# Nanobody mutations at the interface with a Dabb family protein

The target is a Dabb family protein from Actinomycetes.

Target sequence: MFRHVVMFKLVETTTAVQKEALLAGLSRLPGQINQIRSFSVGLDARLAEGNFDVVVMVDFDTADDYVDYAAHPAHREFVTNCVLPVLATRSAVQYAFDR

Starting nanobody, numbered sequentially along the chain: EVQLVESGGGLVQAGGSLGLSCSASGLTFSTYWMGWYRQAPGKQREFVARISPGGSAIYADTVKGRFTISRDNAKNTVYLQMNSLKPEDTAVYYCSSINLLMTEYWGQGTLVTVSS

The two are predicted to dock like this:
């Protein structure tokens, strides 16, 4: 199994409509991209200052499946339309694990 | 290979103006989102501005109304015009780009010092 974890910090001027579009775009990706084996989204609970705003966890069978996911037209469209207009900072980690 | 090279940093008085530029090579510039980040001593790198391929811009609240990001696709160059500068704007300014695979590229940075 291969896991990709990404966190987004959004620009402070992000509107409610833009946040909704980001979450809706995230929710559609599992139905659009066959390589996704598991998909999870979390919103920060606001219990500490300086936290990121959104976390996404995506599981794949292999690292090559992650590469195909990253290049997939649906992922590219999501990034362009929903992420880049609101993104302040992104951090990510990826690793292999046993299931 | 993607290379981003910033220029235009320097020392400026509070209330003054400074223009930064970033030349990009090794990418299809007209399709990339371009941006500026900054890092003050002892602080984390923070978002300043980003511009879409079509020219739409977003700004951090702390710079909105004072800074303007722009691009010239013919010259593969992104600009940051900084007006009404404050001592708090003192930082190393980094040019950034992000591709459709969410790969981030960074310049080496240019130092801006705003004296009071």

All structures and binding effects described here come from computation rather than measurement.

## The CDR loops and the target's helical face

Step 1 is W33S in CDR1, where the nanobody's Trp33 rests against target Leu84 and Pro85. The mutation is predicted to make the binder less potent than the parent sequence, here the starting design. No reliable pose emerges, probably because serine is too small and polar to cover this hydrophobic patch.

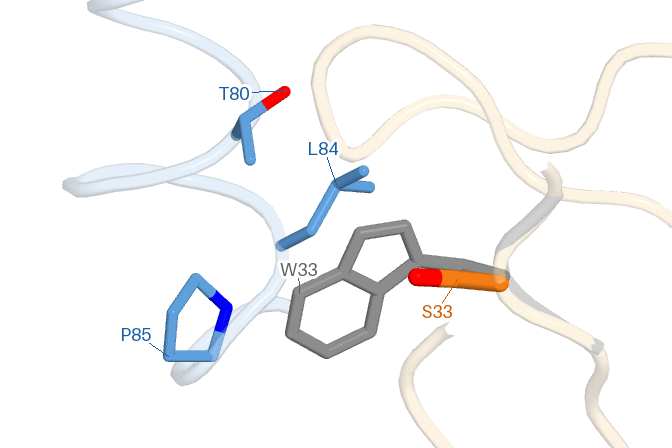
W33S laid onto the earlier pose near target Thr80, Leu84 and Pro85, with the old side chain gray, the new one orange and target residues blue. Each close-up shows one of several predicted models, with close polar atoms joined by dashes; some don't hold up in repeat predictions, and the text doesn't count them.

Step 2 makes L101W in CDR3, replacing a leucine that lies against target Ala70 and Ala71. The variant is expected to fall short of the parent in binding. Its placement is uncertain, and an indole may be too bulky against this helix.

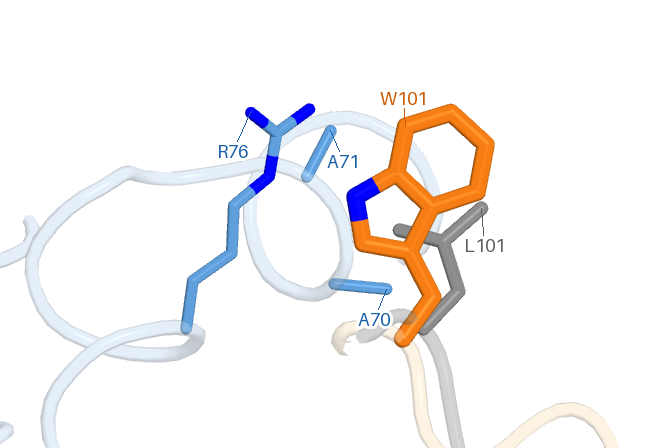
L101W near target Ala70, Ala71 and Arg76.

Step 3 pairs I58D with M102Y. Ile58, in CDR2, contacts target Pro85, while Met102 packs against target Val79 and Arg90 and hydrogen-bonds to that arginine through its backbone. Adding both should weaken predicted binding. The model finds no convincing pose, and either new polar group could be responsible.

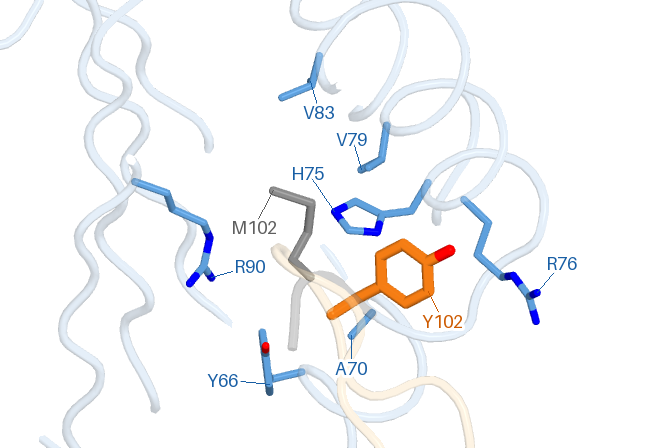
M102Y among target residues including His75, Val79, Val83 and Arg90.

Step 4 combines Y59F, L101N and M102F. Tyr59 grazes target Thr13, Leu101 covers target Ala70 and Ala71, and Met102 meets target Val79 and Arg90. The variant is predicted to enhance affinity and becomes the parent. Phe102 adds target Val83 and Leu87 to methionine's contacts, and Leu100 gains target Val79 and Thr80. Asn101 and Phe59 make only glancing contact. Fuller hydrophobic packing is a plausible explanation, though the three mutations share the credit.

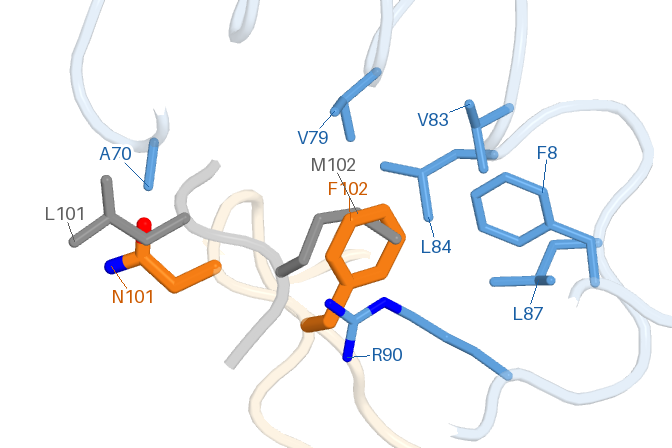
M102F and L101N near target Ala70, Val79, Val83, Leu87 and Arg90.

Step 5 makes R50F, L100Y and F102Y. Arg50 hydrogen-bonds to the backbone of target Leu84 and Leu87, Leu100 lies on target Arg76, Val79 and Thr80, and Phe102 occupies its largely hydrophobic patch. Together they are predicted to leave the binder far less potent, with no dependable pose. Phenylalanine cannot replace arginine's hydrogen bonds, but either tyrosine may also contribute.

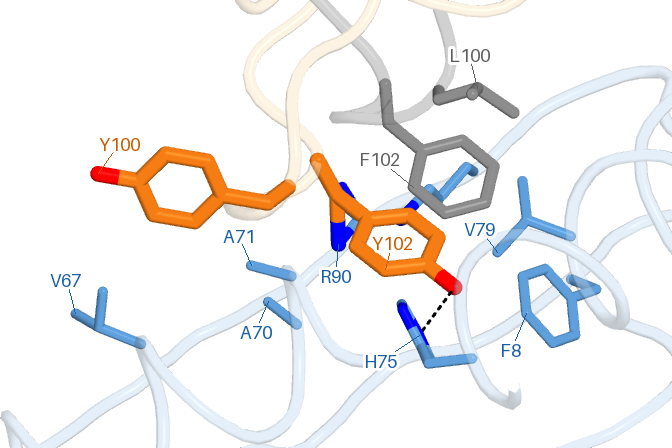
F102Y and L100Y near target Phe8, Ala70, His75, Val79 and Arg90.

Step 6 restores two starting residues with N101L and F102M. Asn101 only brushes target Ala70, whereas Phe102 contacts target Val79, Val83, Leu87 and Arg90. The variant is expected to bind less well than the parent. Leu101 regains both alanines, but Met102 misses Val83 and Leu87. Since Phe59 stays, this suggests that step 4's gain depends on one or both CDR3 mutations.

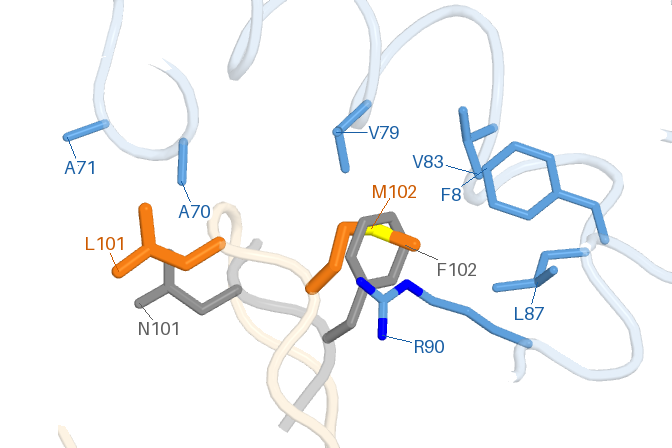
F102M and N101L near target Ala70, Ala71, Val79, Val83 and Leu87.

## CDR2 and its partners along the target's loops

Step 7 joins I58V, which trims the side chain on target Pro85, with F102Y, which adds a hydroxyl to the ring beside target Val83 and Leu87. The pair should make predicted binding much weaker. The pose is unresolved, so lost packing and a poorly accommodated hydroxyl both remain possible causes.

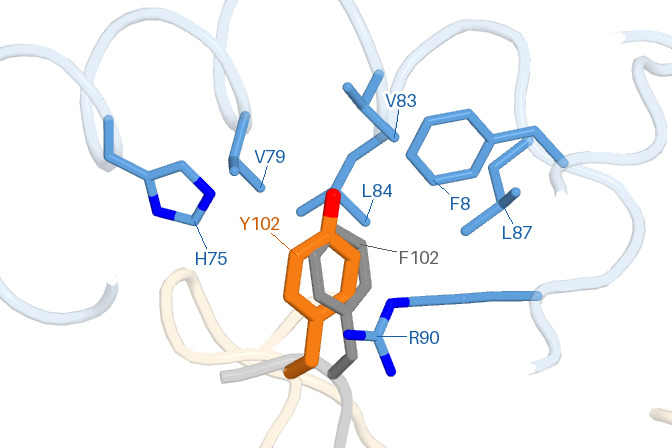
F102Y near target Phe8, Val79, Val83, Leu87 and Arg90.

Step 8 tries I58Y and N101W, at the Pro85 contact and the light touch on Ala70 of the target. The prediction marks this variant as strongly affinity-lowering, with no trustworthy pose. Trp101 also fares poorly alone in step 2, which makes its bulk a suspect without clearing Tyr58.

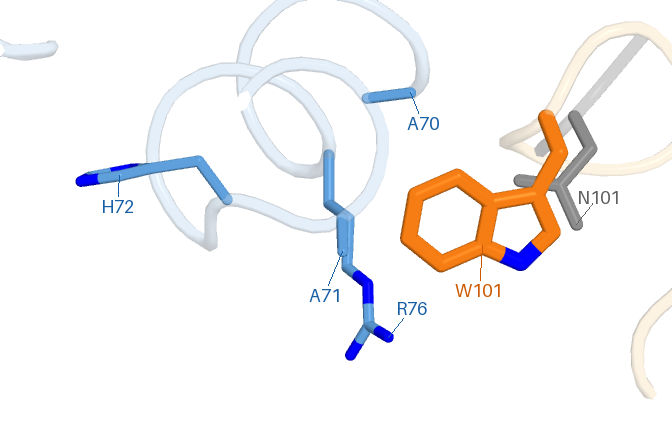
N101W near target Ala70, Ala71, His72 and Arg76.

Step 9 combines F59H and F102Y. Phe59 skims target Thr13, while Phe102 packs around target Val79 and Leu87. The binder is predicted to become far less potent and again lacks a settled pose. Every Tyr102 variant so far loses ground, hinting that the site dislikes a hydroxyl, although each carries other mutations.

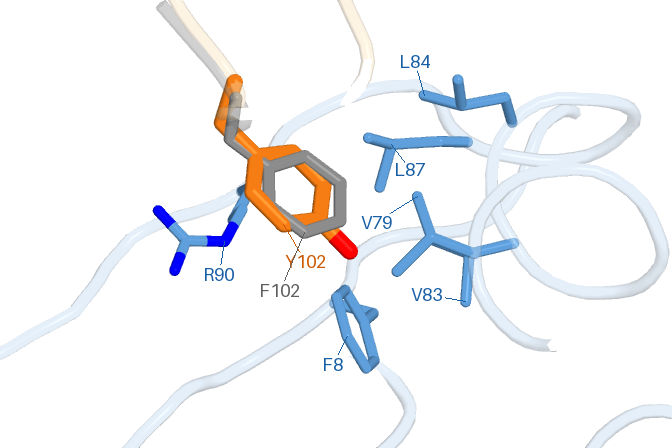
F102Y beside target Phe8, Val79, Val83, Leu84, Leu87 and Arg90.

Step 10 makes W33F and F59Y. In this parent, Trp33 contacts target Thr80 and Leu84, and Phe59 is at the margin by target Thr13. Binding is expected to fall far short of the parent's. Phe33 meets Leu84 and Pro85 but not Thr80, and Tyr59 forms a backbone hydrogen bond with Thr13. Tyr59 is tolerated in the starting design, so the smaller ring at 33 seems the likelier cause.

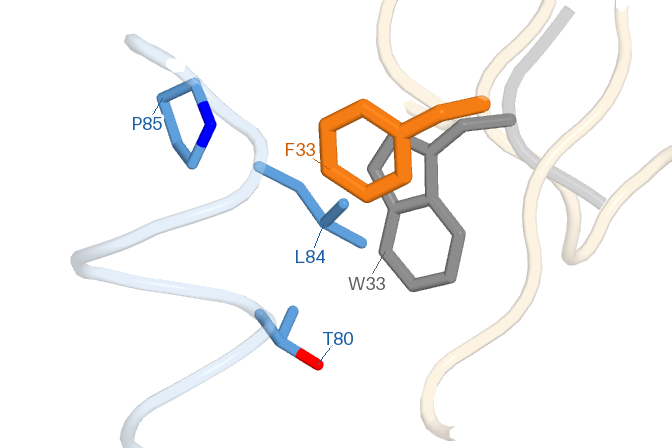
W33F near target Thr80, Leu84 and Pro85.

## Around the target's Arg76 and Thr13

Step 11 is L100V alone, shortening the side chain that lies on target Arg76, Val79 and Thr80. It should make predicted binding much tighter, and the variant becomes the parent. Val100 keeps Arg76 and Val79 but gives up Thr80. The contacts do not explain so large a gain, though valine may sit more comfortably against the helix.

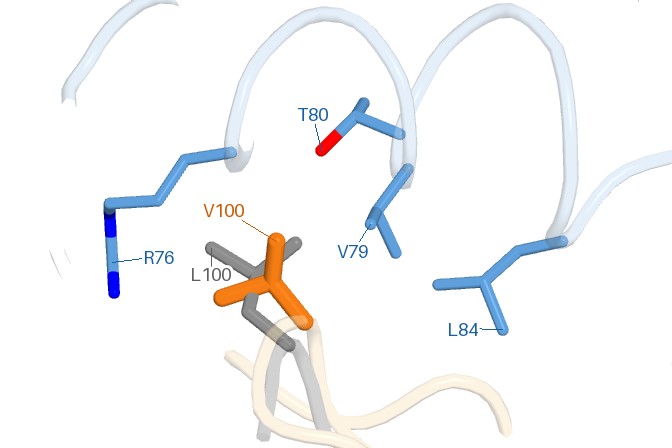
L100V near target Arg76, Val79, Thr80 and Leu84.

Step 12 pairs I58Y with F59T. Ile58 rests on target Pro85, and Phe59 now has a backbone hydrogen bond to target Thr13. The variant is predicted to lower affinity sharply. Tyr58 still reaches Pro85, but Thr59 has no consistent partner, and framework residues Tyr37 and Phe47 lose their hydrogen bond and packing, respectively, with target Ala88. The CDR2 changes may shift how the whole nanobody sits.

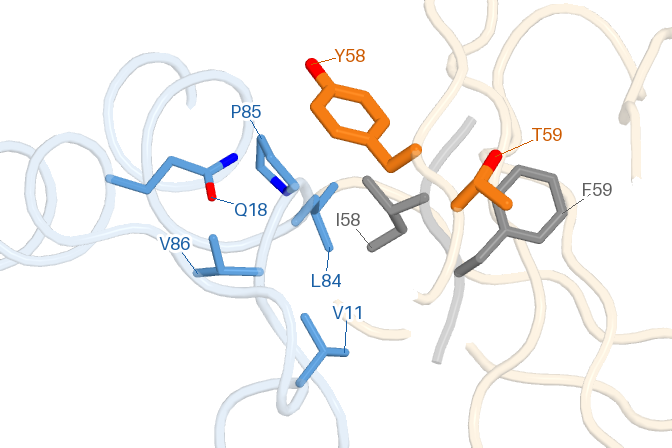
I58Y and F59T near target Val11, Gln18, Pro85 and Val86.

Step 13 makes F59Y and V100G, changing the residue bonded to target Thr13 and removing the side chain on target Arg76 and Val79. The modelled binder is more potent and takes over as parent. Tyr59 and Gly100 touch the target only lightly, while Phe102 gains target Phe8 and His75 and loses Leu87. Glycine may let CDR3 settle differently, but its effect cannot be separated from Tyr59's.

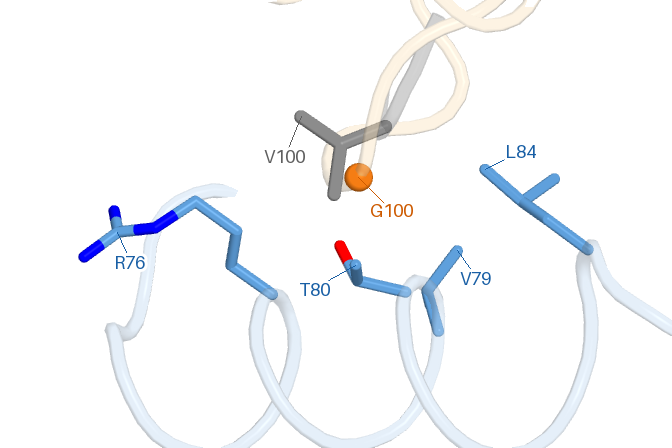
V100G near target Arg76, Val79, Thr80 and Leu84.

Step 14 combines Y59A, I98L and G100I. Tyr59 grazes target Thr13, Ile98 packs against target Leu84, and Gly100 skims the helix around target Arg76. The variant is expected to bind far less well than the parent, and no reliable pose is found. Crowding at 100, altered shape at 98 or the missing ring at 59 could each contribute.

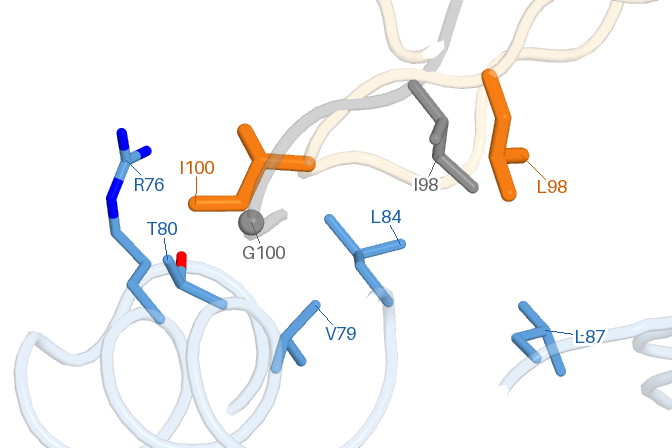
G100I and I98L near target Arg76, Val79, Thr80, Leu84 and Leu87.

## The CDR3 tip

Step 15 is N101L, replacing an asparagine that brushes target Ala70 and Arg76. It should make predicted binding much weaker. The pose becomes uncertain, although leucine sits here in the starting design. The preference for a polar residue may therefore depend on the neighboring Gly100 and Phe102.

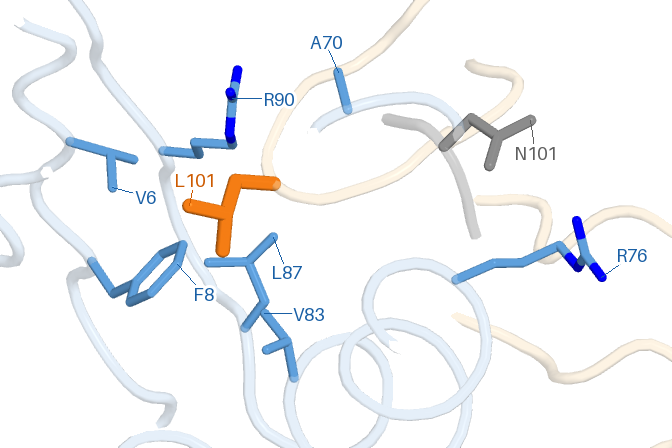
N101L laid onto the earlier pose near target Phe8, Ala70, Arg76 and Arg90.

Step 16 is N99A, at a residue with only faint contact to target Val79 and Leu84. The variant is predicted to lower affinity greatly. Ala99 retains those contacts and Asn101 gains packing on target Arg76, so the interface offers no clear explanation. Asn99 might help hold the loop's shape.

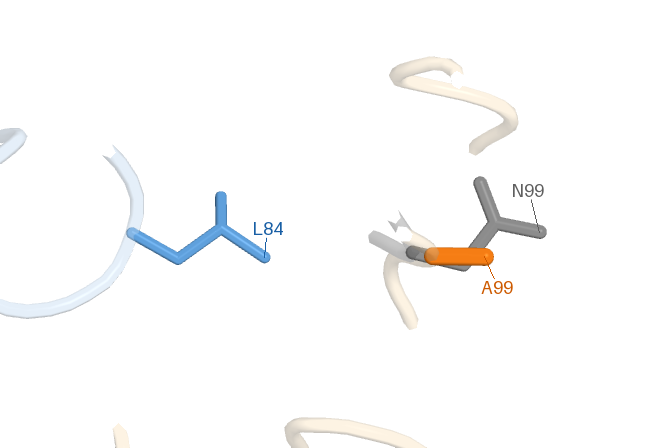
N99A beside target Leu84.

Step 17 makes G100D and N101Q, at two residues that both lightly touch target Arg76. The pair is predicted to render the binder more potent, and both are kept. Asp100 packs against Arg76 and forms a salt bridge with it, Gln101 reaches target Ala71 and Arg76, and Phe102 adds target Leu84. Charge pairing and glutamine's longer reach probably help, though neither is tested alone.

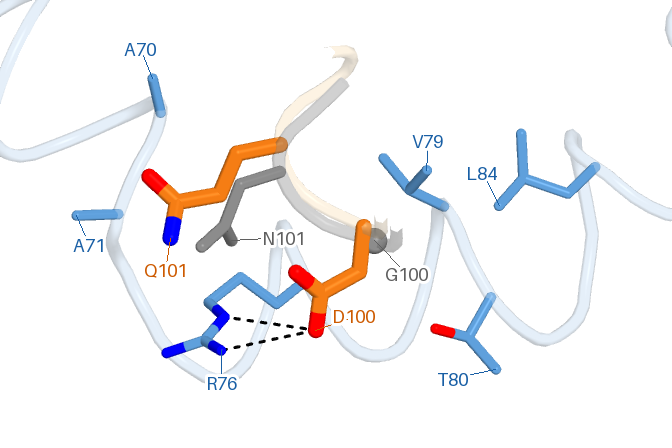
G100D and N101Q near target Ala70, Ala71, Arg76 and Val79.

## What the predictions favor

Step 17 gives the best design overall, with a confidently modelled interface and far better predicted binding than the start. Its net mutations are L100D, L101Q and M102F.

Final sequence: EVQLVESGGGLVQAGGSLGLSCSASGLTFSTYWMGWYRQAPGKQREFVARISPGGSAIYADTVKGRFTISRDNAKNTVYLQMNSLKPEDTAVYYCSSINDQFTEYWGQGTLVTVSS

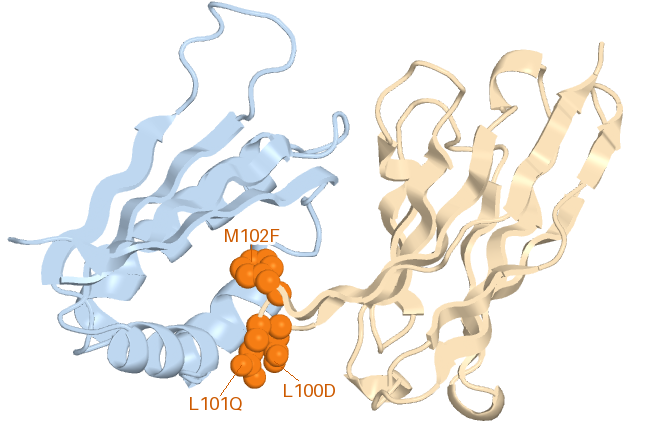
The final complex, with the target pale blue, the binder pale orange and side chains that differ from the start shown as orange spheres.

The predictions favor hydrophobic cover for the target's nonpolar surface. That means Phe102 among target Phe8, Val79, Val83 and Leu84, the large Trp33 ring over target Thr80, Leu84 and Pro85, Ile58 on Pro85, and Ile98 on Leu84. Beside target Arg76, they favor an acidic residue at 100 together with a polar amide at 101. Valine, and glycine paired with Tyr59, also improve on their predecessors at 100.

The best design keeps Asn99 and an aromatic residue at 59, along with the hydrogen bonds from Arg50 and Tyr37 to the target's backbone and Phe47's packing on target Val11 and Ala88.

Single mutations argue against serine at 33, alanine at 99, tryptophan at 101 and, in the remodelled loop, leucine at 101. Tyrosine at 102 and replacements for Ile58 also look best avoided, though that evidence comes only from combined mutations.